User: The surface this minibinder covers is a mostly helical, methionine-rich patch with charged residues around it, on a viral A-type inclusion protein from Fulvivirga.

Target: MKKLIYTICLCTTLGVFASSCGEGKKQSSEDITIEDKELPAEERAEKALYDEVMAVHDEVMPQMDNMMKLKGELQVKLDLVREKKDSNKEVLQALENGIKKLEEADEAMMQWMRDFEPQDNVEDHEQVINYYTLQKAEIEKVRKLMLSAMKNAKDQLKDIQTQE

Starting binder: MSEERREELAYERAVYAVMGQLFTKLVREFIIRRVPRLRGVLSPEEAEEYADRLEEEGSLTDEEAEELLRRAEEQ

Structure prediction before any mutation:
Amino acid sequence: MKKLIYTICLCTTLGVFASSCGEGKKQSSEDITIEDKELPAEERAEKALYDEVMAVHDEVMPQMDNMMKLKGELQVKLDLVREKKDSNKEVLQALENGIKKLEEADEAMMQWMRDFEPQDNVEDHEQVINYYTLQKAEIEKVRKLMLSAMKNAKDQLKDIQTQE
Amino acid sequence: MSEERREELAYERAVYAVMGQLFTKLVREFIIRRVPRLRGVLSPEEAEEYADRLEEEGSLTDEEAEELLRRAEEQ
């Protein structure tokens, strides 16, 4: 059918118990005890890494709007400083660099999403583990870029009151 | 800040609001590669209309989310 079915199957393995629980018989249905720990070890490791990658993405993706808000605020401040006759070159450069950091973090998240390839149809467990391990490191780099750019912007906006 | 620059920032913020709604309503494994394409698909007018709707209604309808995803796939 579609990849939606495969994803839903991963999500639904948590709640199914064997209907023959409590009989003590030797049916193969006894192997359908379906707590998370009943998945094959390789599939459990793959799911855990996938969940780690997505947890990072889900933490920072909602902050993309706030990054654009901060970029606008830095741009306003940059415009004001540029209008002064004795504009401080170091302040101008810091504001320009802050805007650039925000733009780079934005592009890093967008590019990471464009490149991400769910591995739900890949049979080679080692390939899946290696891929999600790599992608965890990559999304963590994106998180670091985003948080660093936002902190820099917030710090510069706070300092506007002290740079007279 | 120039009016052009202000409009660009408003567009980007509106697009991110829409992207956030898609991630809330849809299974992210199936959409994560396509959602960034909305930046090139939505016109400035469409982005503003969706942003206004999100402010007023709080969410996109399922039909709106499906249509936006379909358009992103056509890229």

How do they meet?

Expert: The binder's first helix lies along target Met61, Met64 and Met68, and its second covers target Met54, Met113 and Phe116. All structures and outcomes here are computed predictions, so experiments might show something different.

User: Binder Arg5 and Arg28 form salt bridges with target Asp79 and Asp58. If we introduce R5T+R28P, should we expect improvement?

Expert: Yes, improvement is expected, and this design becomes the current lead. Thr5 has no lasting contact, and Pro28 only grazes target Tyr50 and Met54. Both bridges go, as do hydrogen bonds to target Tyr50 and Arg114, so contacts don't explain the gain. Proline may steady the start of the second helix, but neither replacement can be credited alone.

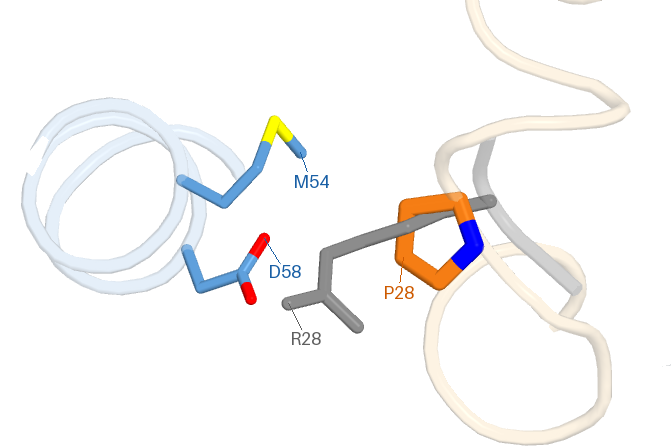
R28P beside target Met54 and Asp58, with the old side chain gray, the new one orange and target residues blue. Dashes in these pictures mark polar contacts in a single prediction; the description keeps to bonds found in a majority of the models.

User: Binder Glu12 rests against target Met68, near Asp106. What does E12Q do to affinity?

Expert: It lowers predicted affinity sharply, leaving no reliable placement for the binder. Removing a negative charge near an aspartate looks harmless, and the contacts don't account for the loss.

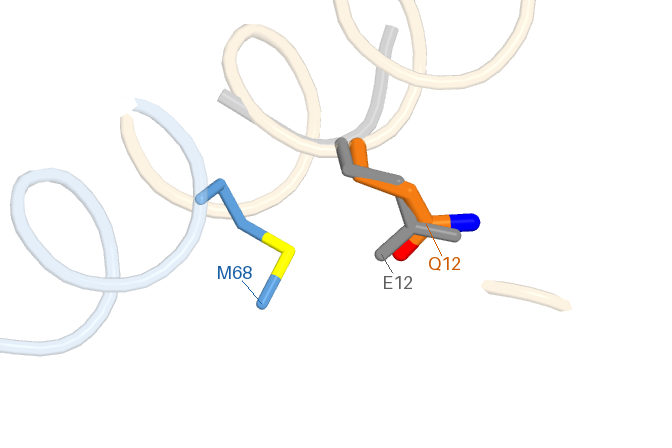
E12Q beside target Met68.

User: Binder Phe23 touches target His57, Met61 and Met113, while Pro28 brushes target Tyr50 and Met54. Does F23P+P28E help or hurt?

Expert: It hurts badly in the prediction, with no dependable binding mode. Proline at 23 removes an aromatic ring and may distort the first helix, though Glu28 could share the blame.

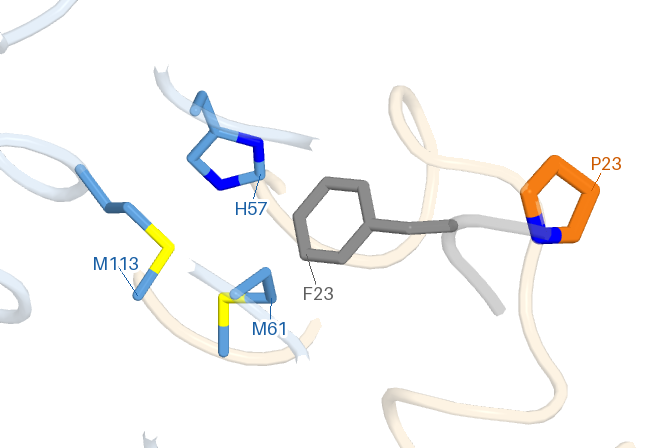
F23P with target His57, Met61 and Met113.

User: Binder Met19 lies against target Met61 and Met110. Should we expect M19W to improve things?

Expert: No, expect a steep decline, and the binder's position becomes uncertain. A rigid indole is probably too bulky where a flexible methionine fits.

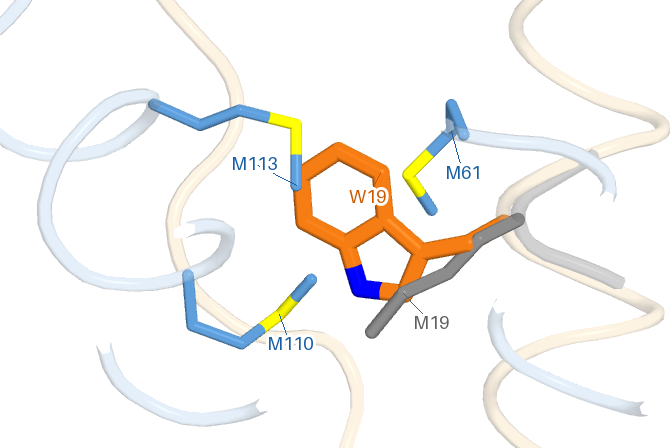
M19W overlaid on the earlier pose, with target Met61, Met110 and Met113.

User: Binder Leu26, in a loop, has no regular partner, and Pro28 skims target Tyr50 and Met54. What does L26F+P28I do to affinity?

Expert: Modelled affinity drops greatly, and no trustworthy complex emerges. Either replacement might disturb the turn into the second helix.

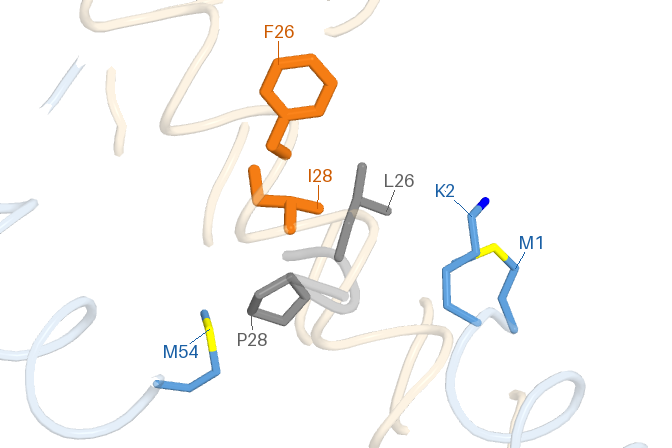
L26F+P28I overlaid on the earlier pose, with target Met1, Lys2 and Met54.

User: Binder Glu29 touches target Tyr50, Pro118 and the like-charged Asp120, and its backbone hydrogen-bonds to that tyrosine. Does E29P help or hurt?

Expert: It is predicted to hurt severely, leaving the docking unresolved. Any relief from repulsion is probably outweighed by lost packing or a constrained backbone beside target Tyr50.

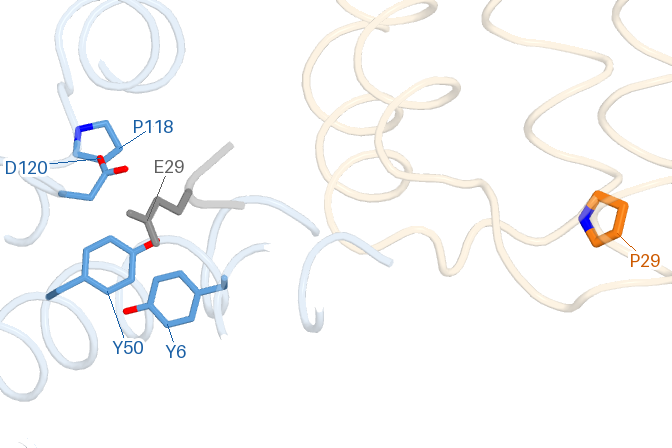
E29P overlaid on the earlier pose, with target Tyr6, Tyr50, Pro118 and Asp120.

User: Binder Ile32 nestles among target Met54, His57, Trp112, Met113 and Phe116. If we introduce I32L, should the binder improve?

Expert: No, expect a large decline, with no convincing bound arrangement. Leucine is similarly greasy but branches farther from the backbone, which suggests this pocket is selective about shape.

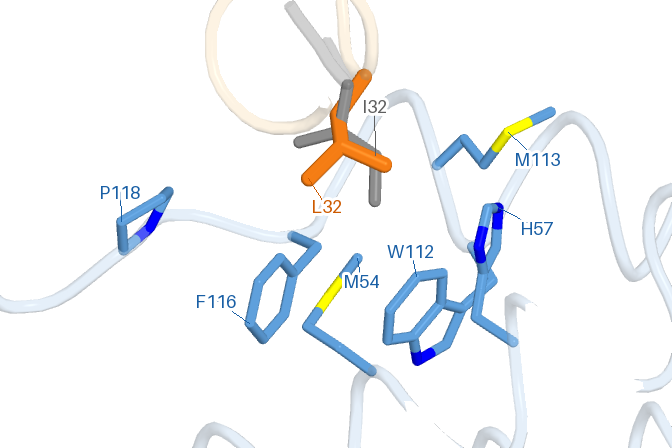
I32L among target Met54, His57, Trp112, Met113 and Phe116.

User: Back to binder Phe23, against target His57, Met61 and Met113. What does F23Y do to affinity?

Expert: It lowers computed affinity substantially. The binder docks differently, with Tyr23 against target Met68 and Lys69. The original site may have no room or partner for a hydroxyl.

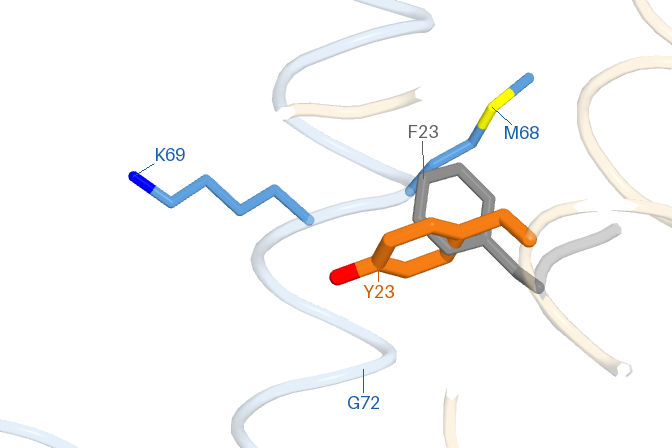
F23Y with target Met68, Lys69 and Gly72, the old binder overlaid on the new pose.

User: Binder Phe30 makes no lasting contact, while Ile32 fills the pocket by target Trp112. Does F30P+I32N help or hurt?

Expert: It hurts predicted binding greatly, and the binder cannot be placed with confidence. A polar amide probably suits that pocket poorly, and proline may also disrupt the second helix.

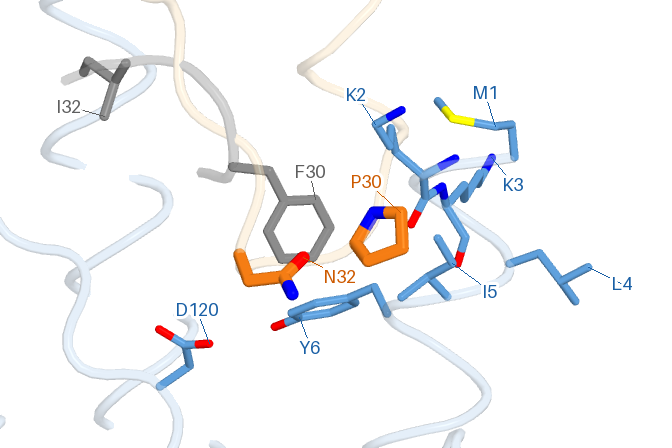
F30P+I32N overlaid on the earlier pose, with target Met1 through Tyr6 and Asp120.

User: Binder Val27 sits in the loop without a steady target partner. Should we expect V27P to improve the design?

Expert: Yes, improvement is expected, and V27P joins R5T+R28P in the current lead. The binder shifts, and its Glu29 is no longer close to target Asp120. Pro27 has no steady partner either, so it may act by stiffening the loop and easing that repulsion.

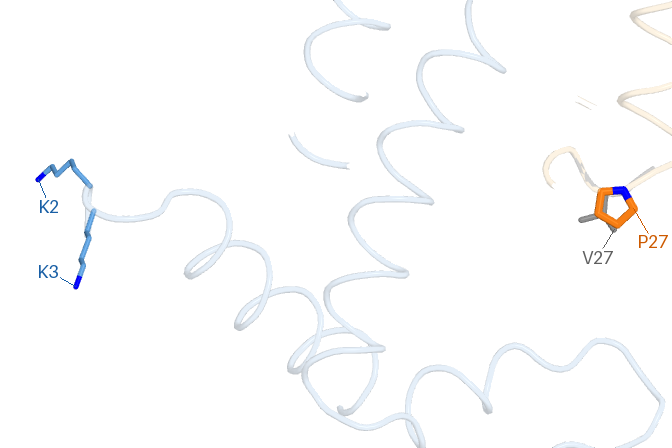
V27P with target Lys2 and Lys3.

User: In this lead, binder Glu12 still touches target Met68. What does E12Q do to affinity here?

Expert: It raises predicted affinity and enters the current lead. Gln12 keeps that contact while the binder repositions, and binder Arg39 gains a salt bridge to target Glu107, though it also nears target Arg114. The same replacement fares very poorly without Pro27, so its value apparently depends on how the loop seats the binder.

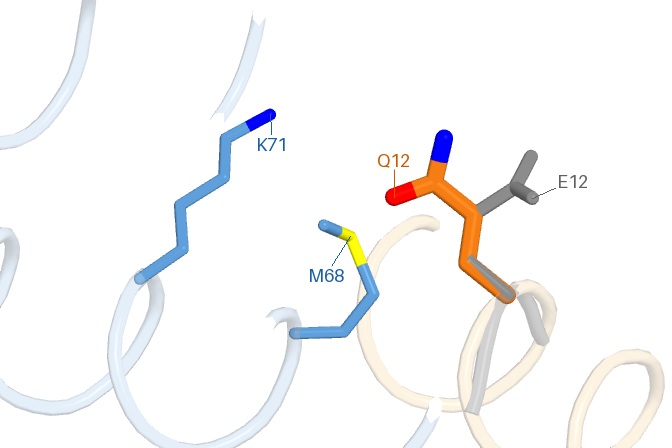
E12Q with target Met68 and Lys71, the old binder overlaid on the new pose.

User: Binder Pro36 meets target Met110 and Met113. Does P36V help or hurt?

Expert: Neither, by prediction, so the lead keeps proline. Val36 holds both contacts and adds target Arg114, but a hydrogen bond to that residue's backbone goes, along with some packing by binder Met19 and Pro28. The changes may cancel.

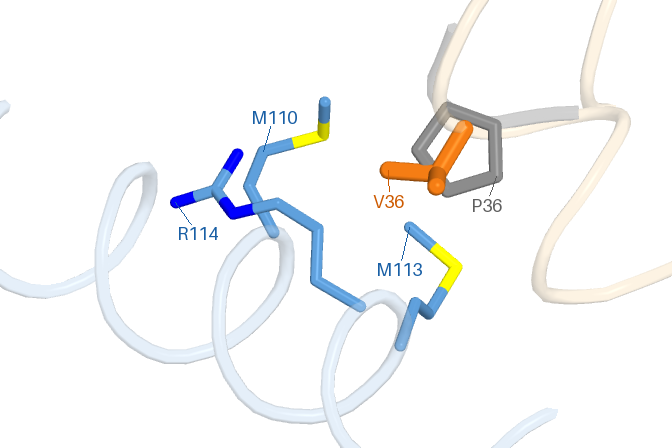
P36V with target Met110, Met113 and Arg114.

User: Binder Thr24, in the first helix, has no persistent contact. If we introduce T24M, should we expect improvement?

Expert: No, expect a decline. Met24 finds no steady partner either. Binder Arg33 gains a salt bridge to target Glu117 while Arg39 loses its bridge to target Glu107, so the cost is probably indirect.

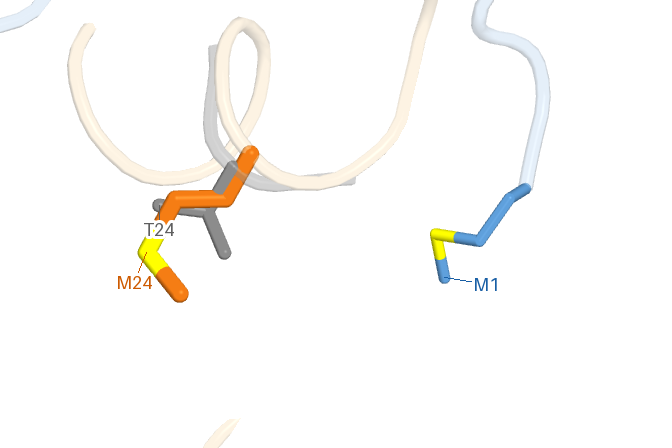
T24M with target Met1.

User: Binder Gln21 also lacks a regular partner. What does Q21H do to affinity?

Expert: Nothing meaningful; predicted affinity holds steady, and the lead is unchanged. His21 doesn't engage the target either, which likely explains the tolerance.

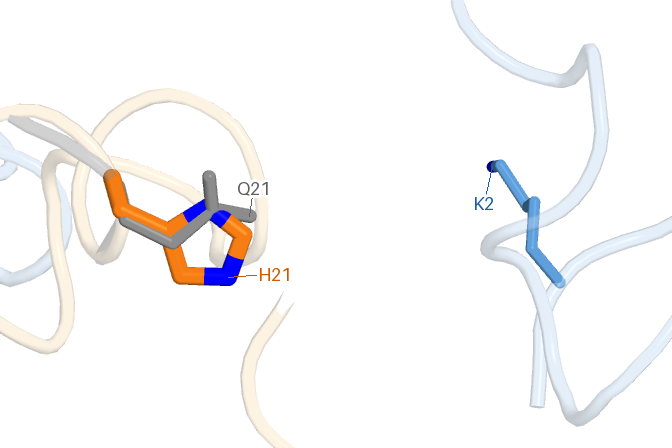
Q21H with target Lys2.

User: Binder Ile32 still occupies the pocket around target Trp112 and Phe116. Does I32P help or hurt?

Expert: It hurts heavily in the prediction. Pro32 reaches only target Met54, the binder slides, and hydrogen bonds to target Tyr50 and Phe116 disappear. Proline likely underfills the pocket and strains the helix.

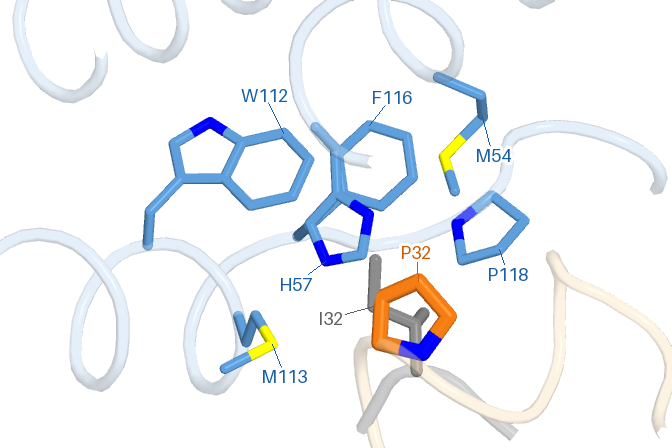
I32P among target Met54, His57, Trp112, Met113 and Phe116.

User: Binder Phe23 still spans target His57, Met61 and Met113. Should we expect a gain from F23S?

Expert: No, expect a major decline. Ser23 retains only target Met61, and the shifted binder loses its bonds to target Arg114, Phe116 and Glu107. The ring seems to position the second helix as well as filling space.

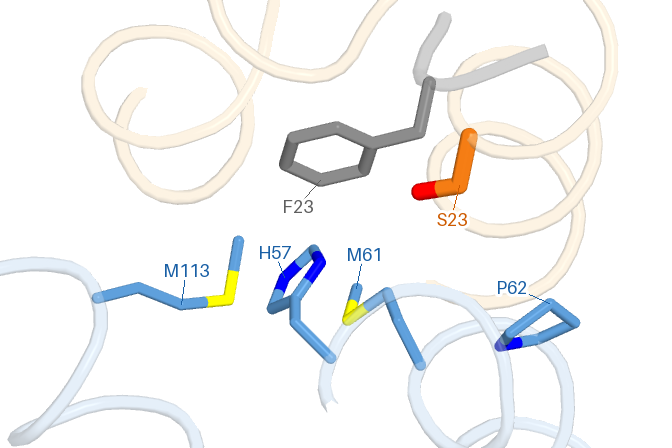
F23S with target His57, Met61, Pro62 and Met113.

User: Binder Leu9 leans on target Lys71, and Phe30 has no stable contact. What does L9E+F30W do to affinity?

Expert: Expected affinity falls steeply. Glu9 meets target Lys69 instead, Trp30 remains unengaged, and the binder moves, parting its Ile32 from target His57. Leucine may suit the lysine's hydrocarbon stem better than glutamate does, but the two replacements can't be separated.

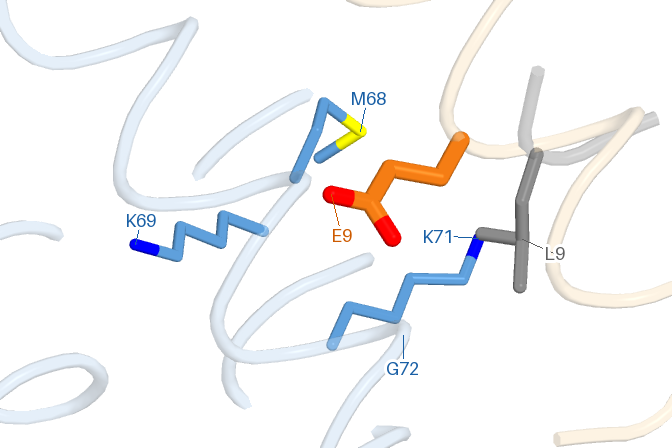
L9E with target Met68, Lys69, Lys71 and Gly72.

User: With binder Ile32 set among target methionines and aromatic rings, does I32E help or hurt?

Expert: It hurts modelled binding severely. The binder adopts another orientation, where Glu32 merely brushes target Arg114. Burying a charge in that pocket is presumably too costly.

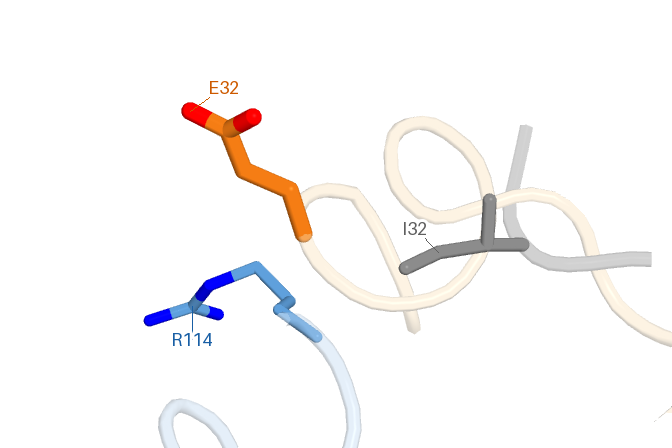
I32E with target Arg114, the old binder overlaid on the new pose.

User: Binder Leu26 has no steady contact, while Arg33 hydrogen-bonds to the backbone of target Arg114 and Phe116. If we introduce L26M+R33Y, should we expect improvement?

Expert: No, expect a large decline. Neither new residue holds on to the target, and the binder shifts, its Phe23 leaving target Met113. Tyrosine probably cannot reproduce arginine's hydrogen bonds, although Met26 may contribute.

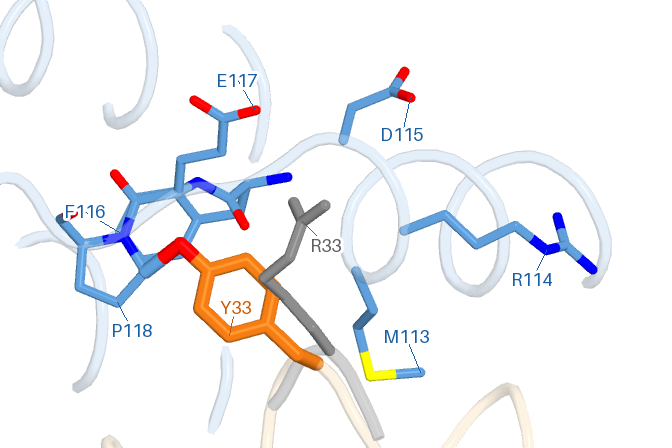
R33Y with target Met113 through Pro118.

User: Which design ranks highest overall?

Expert: The one carrying R5T+E12Q+V27P+R28P, which is predicted to bind far better than the start and has a confidently modelled interface.

Its sequence: MSEETREELAYQRAVYAVMGQLFTKLPPEFIIRRVPRLRGVLSPEEAEEYADRLEEEGSLTDEEAEELLRRAEEQ

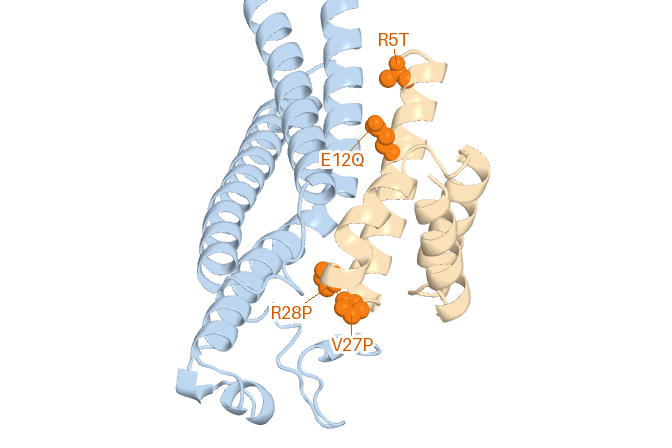
The whole final complex, with the target pale blue, the binder pale orange and side chains that differ from the start as orange spheres.

User: What does this target want from a binder?

Expert: The predictions favor a closely fitted hydrophobic center: binder Phe23 against target His57, Met61 and Met113, Ile32 in the pocket by target Trp112, and a flexible Met19 alongside. Around it, they favor binder Glu29 at target Tyr50, Arg33 bonding to the target backbone, and Arg39 pairing with target Asp106 and Glu107, though neither arginine is tested alone. Binder Tyr16 and Arg13 bond to target Asp106 and Asp65 respectively, but are never varied.

They also favor prolines at binder positions 27 and 28, leading into the second helix, and neutral Gln12 once Pro27 is present. Position 36 accepts proline or valine. They weigh against extra bulk at 19, methionine at 24, proline at 29, and smaller or polar side chains at 23 and 32, where even the near matches, tyrosine and leucine respectively, are expected to weaken binding greatly.